Designing a minibinder against a PPOX class enzyme

The target is a PPOX class probable F420-dependent enzyme from Actinomycetota.

Target sequence: MPEPLSAEVRELLARPNPAVIATVRPDGSPVSVATWYLLDGDRILVNMDEGRRRLEWLRQDPRVSLTALAEGDWYTHVSVQGRVVEWRDDEDLADIDRLSRHYGGGAYPNRERRRVSAWIEVEHVHGWGRVAARG

Starting binder sequence: SAAESERERRRKLYLAVFLLQEGGEDSKNVSPELQSAMQRDFAEIMANGASLEALRAFVEKYGPLV

Backbone model:
Amino acid sequence: MPEPLSAEVRELLARPNPAVIATVRPDGSPVSVATWYLLDGDRILVNMDEGRRRLEWLRQDPRVSLTALAEGDWYTHVSVQGRVVEWRDDEDLADIDRLSRHYGGGAYPNRERRRVSAWIEVEHVHGWGRVAARG
Amino acid sequence: SAAESERERRRKLYLAVFLLQEGGEDSKNVSPELQSAMQRDFAEIMANGASLEALRAFVEKYGPLV
Repeated sequence: MPEPLSAEVRELLARPNPAVIATVRPDGSPVSVATWYLLDGDRILVNMDEGRRRLEWLRQDPRVSLTALAEGDWYTHVSVQGRVVEWRDDEDLADIDRLSRHYGGGAYPNRERRRVSAWIEVEHVHGWGRVAARG
Repeated sequence: SAAESERERRRKLYLAVFLLQEGGEDSKNVSPELQSAMQRDFAEIMANGASLEALRAFVEKYGPLV
């Protein structure tokens, strides 16, 4: 079941924070990598090169964990657990451009690479520091 | 202004780091040679203060490739 985002968590996630996403390989091993994310309504948008191994793993096991840390404040961070519930081919690169403008201030440089968007439904939220939640 | 320049440098740093991640994570589309070149160039940039000019050059060189 989706978990609602508090105002404080929503405000944190709305910023271009450093973030790490964890996924599960077919052998059950966890893998975590740095990533851009975008809060898109109540879901989290991520975007991947179409040849990315993580994309293959998410198609087999859609569970994710994502941790975003407040820039410059290691002690304020939020972790979400959830799963990918929607996929889209990013044919016009509009989705990666949304992320690129949010983090890097402009359109994504590679216009030739095919990319895939995934929307993560948030099931559990844990905040720390200024965004600490009860539970 | 100094604040605007630092904001732009930070944005370019975020983009450069994302490109580095794209070059380093397992993909069918990125060669080991490209990965090594990006890692070496980025390490040099960070060792030398990560100036806006250096970050822009990194993005220009590698952005179209990853």

Nothing here was assayed; every structure and every effect on binding is a model's prediction.

With Q21->E in the binder's first helix, is binding increased, decreased or unchanged? Increased, the model predicts. Q21 only grazes target V33 and A34, whereas E21 rests against V33, makes a backbone hydrogen bond with target R52 and forms salt bridges with R52 and R54. A negative charge likely suits this arginine pair. The mutant becomes the parent, the design on which substitutions are made and against which they are judged.

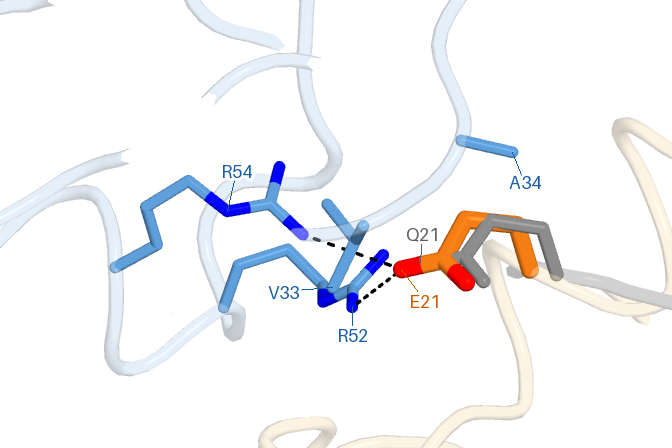
Q21->E, with the old side chain in gray, the new one in orange and target V33, A34, R52 and R54 in blue. These views use one predicted model apiece and draw its polar contacts as dashes; a bond that most other predictions lack is treated as absent in the text.

Do R10->M and E21->A, both in the first helix, strengthen or weaken the complex? They are predicted to weaken it greatly. M10 gives up a salt bridge with target E71, and A21 gives up those with target R52 and R54. Either loss of charge could be responsible. The parent stays.

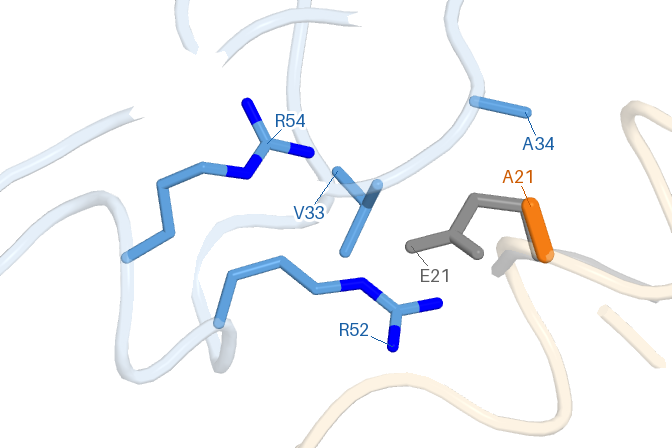
E21->A beside target V33, A34, R52 and R54.

Consider K12->A in the first helix with N29->Y in the following loop. Do they raise, lower or preserve binding? They lower predicted binding sharply and are dropped. K12 had only a glancing contact with target G104 to lose. Y29 lies against target E50, G51 and R113 but lacks asparagine's hydrogen bonds with D49 and R113, which a bulky ring may not make up for.

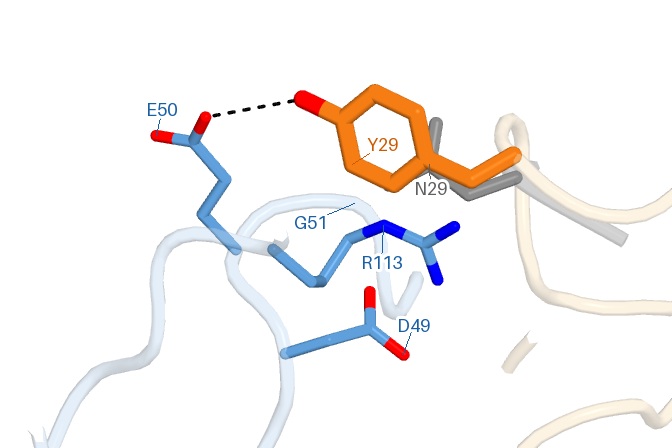
N29->Y among target D49, E50, G51 and R113.

Would you classify binding after the loop substitutions E25->R, D26->E and N29->E as increased, decreased or unchanged? Greatly decreased in the model, so the parent stays. Position 25 has no stable contact either way. E26 keeps the salt bridges with target R52 and R54 but loses hydrogen bonds to the backbone of R53 and R54. E29 trades its hydrogen bonds for a salt bridge with target R113. Matching charge alone seems insufficient in this loop.

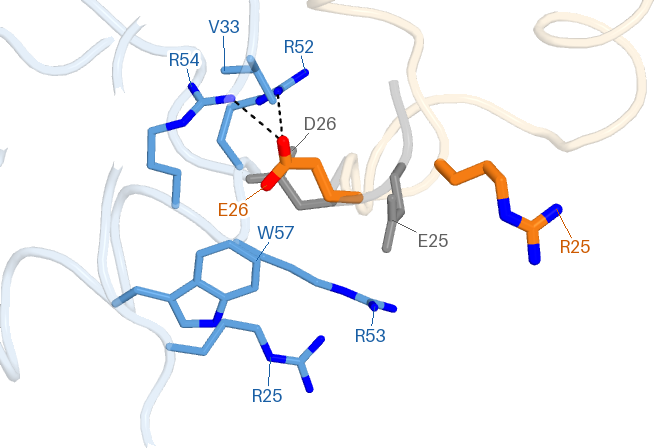
D26->E and E25->R near target R52, R53, R54 and W57.

Does pairing R11->L in the first helix with P64->L in the third strengthen or weaken the complex? It weakens the modelled complex severely and is discarded. In the parent, R11 lies against target G104 and P64 makes a backbone hydrogen bond with target N110. The mutant cannot be placed reliably, so there are no new contacts to explain the result.

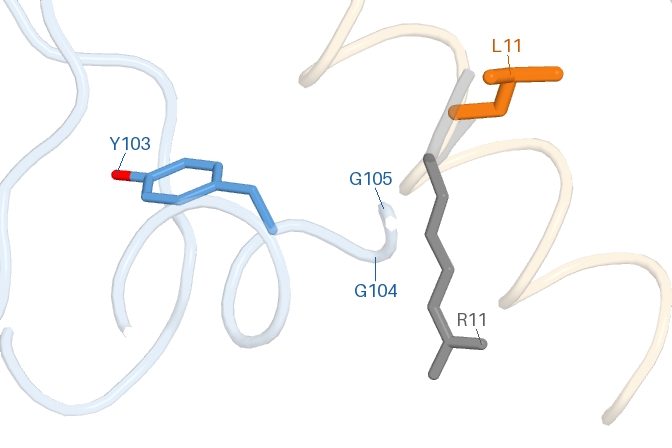
R11->L near target Y103, G104 and G105.

Consider E22->R in the first helix with D26->H in the loop. Is binding raised, lowered or preserved? It is predicted to fall steeply, and the parent stays. E22 forms salt bridges with target R52 and R115, and D26 with target R52 and R54. The mutant's position is uncertain, but removing two acids and adding an arginine plausibly turns attraction into repulsion.

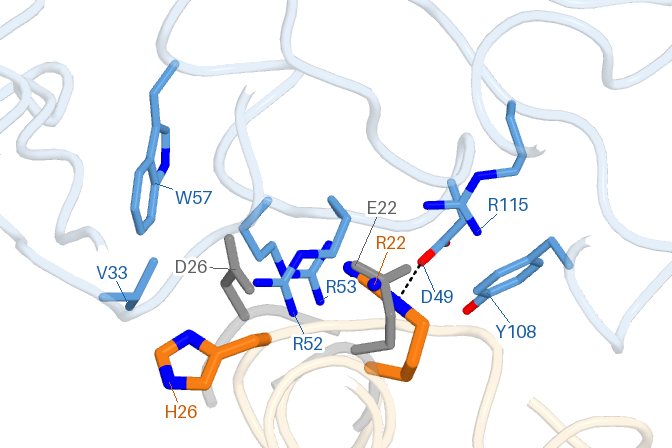
E22->R and D26->H with target D49, R52, R53 and R115.

With R11->Y, N29->R and the third-helix substitution L65->E, is binding increased, decreased or unchanged? Decreased, by prediction, and none is kept. Y11 adds contacts with target W36, Y103 and G105 and a hydrogen bond to S100. R29 pairs with target D49 but sits near the like-charged R113, and E65 loses the backbone hydrogen bond with that arginine. Binder E21 also loses its salt bridges. Together these costs may outweigh the tyrosine's added contacts.

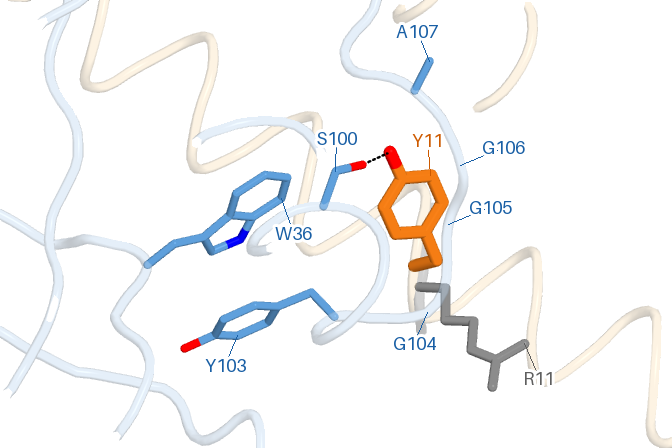
R11->Y with target W36, S100, Y103, G104 and G105.

Does V66->A, at the binder's C-terminus, strengthen or weaken the complex? It is computed to weaken it greatly, so valine stays. V66 only brushes target D49, Y108, N110 and R113, and A66 has no lasting contact. Yet the binder shifts: its R10 and Y14 lose their bonds to target E71, and its R11 leaves target G104. The local contacts do not explain so large an effect.

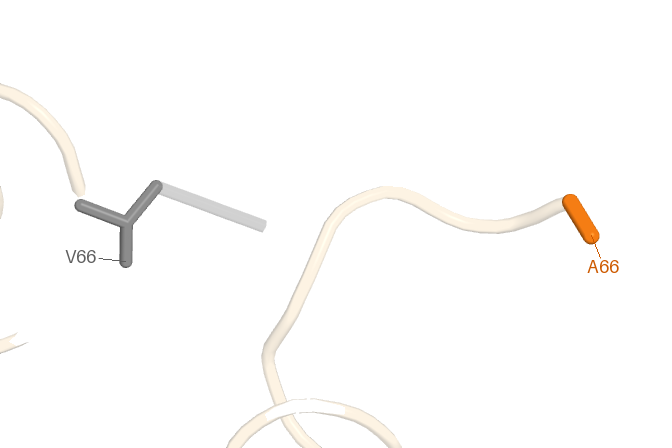
V66->A, with the old binder laid onto the new pose and no target residue near enough to draw.

Consider R11->M and F18->V in the first helix with G63->L in the third. Do they raise, lower or preserve binding? They lower predicted binding greatly and are discarded. In the parent, R11 meets target G104, G63 skims target P109 and N110, and F18 nestles against target W36, I96 and Y108. Valine may be too small for that hydrophobic patch, but with three changes and no dependable placement the cause stays open.

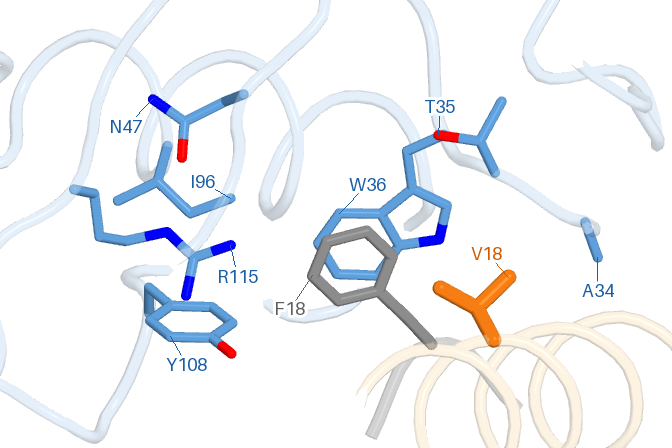
F18->V near target W36, I96 and Y108.

How would you classify binding after R11->K, E21->D and P64->L: increased, decreased or unchanged? Far decreased in the model, which finds no trustworthy binding arrangement. The parent stays. Lysine and aspartate conserve charge, but the shorter D21 may not reach target R52 and R54 as E21 does. Replacing proline could also disturb the backbone bond with target N110.

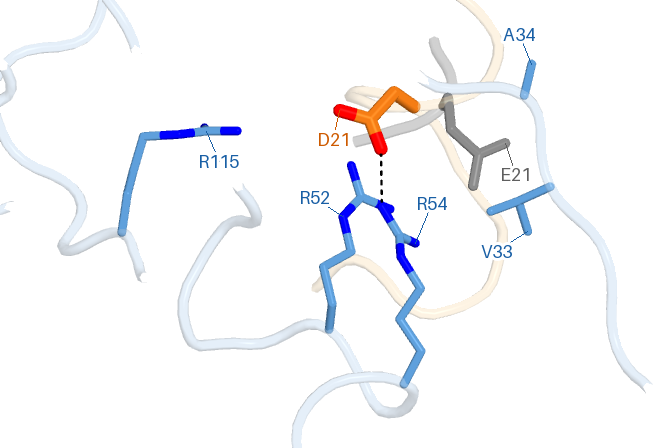
E21->D near target V33, R52, R54 and R115.

Do R10->D and E22->S strengthen or weaken the complex? They are expected to weaken it greatly, and neither is kept. D10 puts an acid beside target E71, where arginine made a salt bridge. The small, neutral S22 loses the salt bridges with target R52 and R115 and a hydrogen bond to the backbone of target D49. Both appear to undo useful charge pairing.

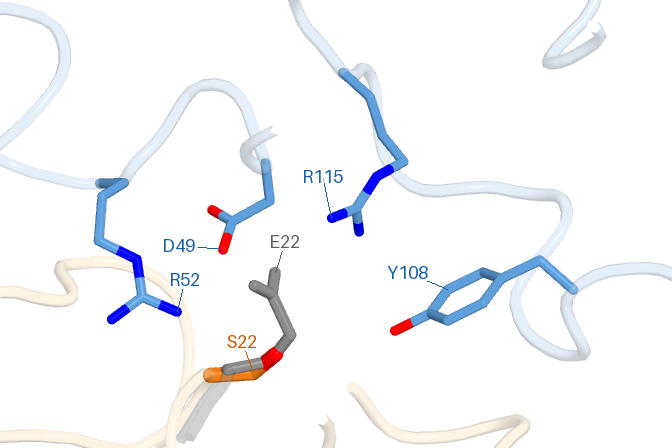
E22->S with target D49, R52, Y108 and R115.

Consider Y14->H in the first helix with S27->N in the loop. Do they raise, lower or preserve binding? They raise predicted binding, and this mutant becomes the parent. H14 stays against target Y103 but gives up tyrosine's hydrogen bond to target E71. Where S27 hardly reached the target, N27 lies against target D49 and R52 and hydrogen bonds to D49. That may be the gain, though neither substitution is tested alone. It comes even as binder E21 loses its salt bridges, so those are not the whole story.

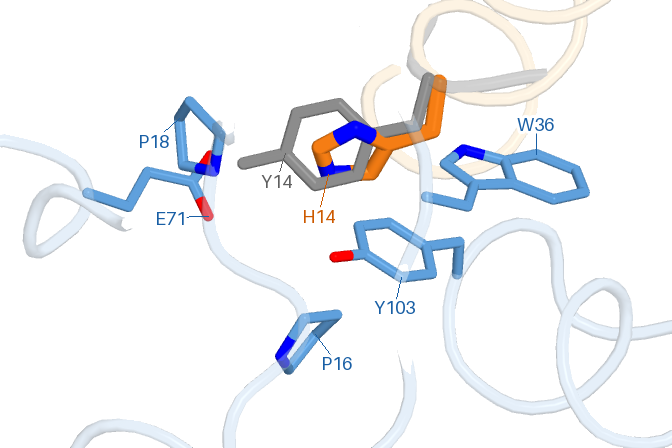
Y14->H with target P18, W36, E71 and Y103.

With H14->F alone, is binding increased, decreased or unchanged? Greatly decreased, the model predicts, so histidine stays. F14 keeps target Y103 and adds target P18, A34, T35 and W36, but the binder's neighboring L15 loses target Y108 and P109. The larger, nonpolar ring may gain its contacts at the expense of how the helix sits.

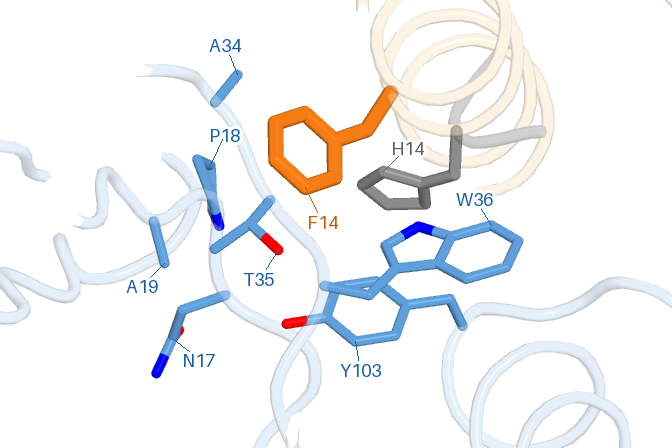
H14->F among target P18, A34, T35, W36 and Y103.

Do E21->V and N27->E strengthen or weaken the complex? They weaken the predicted complex considerably and are dropped. V21 still meets target A34 but loses the backbone hydrogen bond with target R52. E27 leaves target D49 and R52 for R53, perhaps because a carboxylate cannot donate asparagine's hydrogen bond and is repelled by D49.

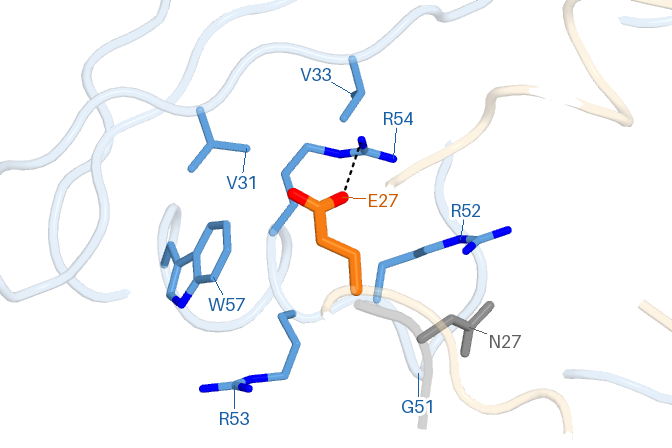
N27->E near target G51, R52, R53 and R54.

Consider R11->K, N29->K and L65->K. Do they raise, lower or preserve binding? They lower it sharply in the model, and the parent stays. K11 still touches target G104, and K65 keeps the backbone hydrogen bond with target R113. K29 loses asparagine's hydrogen bonds to target D49 and E50, making it a plausible but unproven cause.

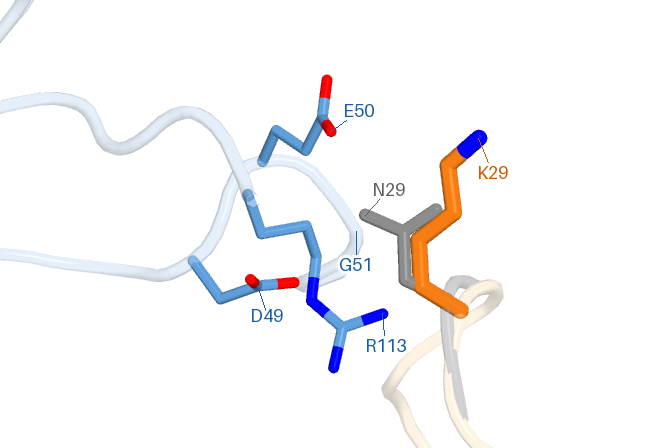
N29->K among target D49, E50, G51 and R113.

With L15->M in the first helix, V30->I in the loop and L65->K in the third helix, is binding increased, decreased or unchanged? Increased, by prediction, and all three are kept. M15 meets target W36, Y108 and P109 as leucine did, I30 gains a light touch on target R113, and K65 retains its backbone bond. Binder D26 regains a salt bridge with target R54. These small differences single out no substitution, but they suggest that L65->K alone does not account for the previous mutant's decline.

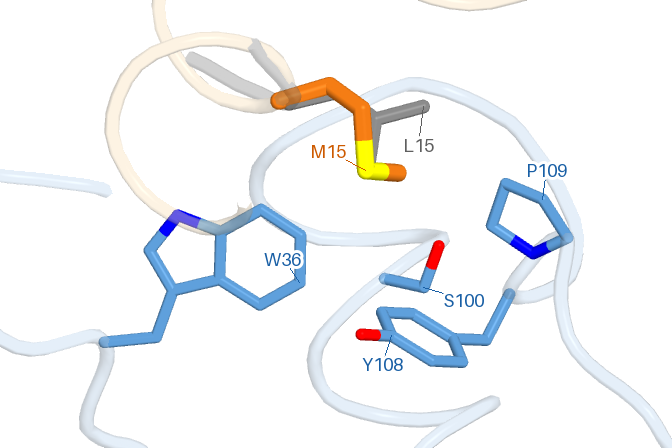
L15->M beside target W36, S100, Y108 and P109.

This mutant is the best design overall, carrying Y14->H, L15->M, Q21->E, S27->N, V30->I and L65->K. It is predicted to bind far better than the start, and its interface is modelled with confidence.

Final binder sequence: SAAESERERRRKLHMAVFLLEEGGEDNKNISPELQSAMQRDFAEIMANGASLEALRAFVEKYGPKV

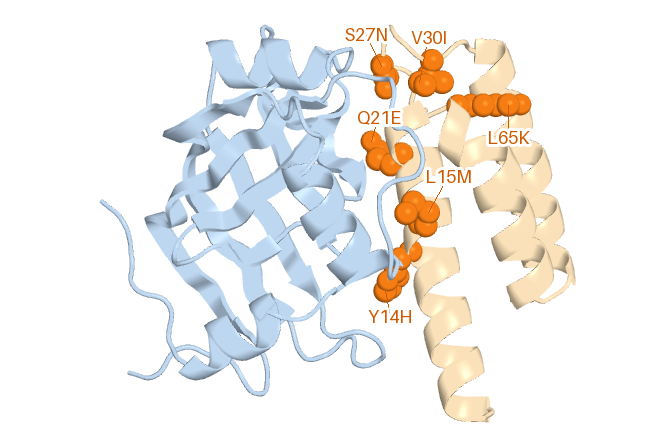
The final complex, with the target in pale blue, the binder in pale orange and the side chains that differ from the start as orange spheres.

The predictions favor a binder that presents acids to target R52, R54 and R115: glutamate at positions 21 and 22 and aspartate at 26, with only E21 supported by a single substitution. In the binder's loop, they favor asparagines at 27 and 29 beside target D49, while the untested K28 pairs with target E56. Along the first helix, they favor hydrophobic M15, F18 and L19 over the patch around target W36 and Y108, and histidine at 14 against target Y103. Near the tail, binder P64 and K65 hold target N110 and R113 through backbone hydrogen bonds.

The predictions argue against phenylalanine at 14 and alanine at 66, each tested alone. Combined substitutions also caution against removing or resizing the three acids, shrinking F18, or replacing binder R11, N29 or P64. Extra contact seems worth little to this target when it disturbs the hydrogen bonds and packing already in place.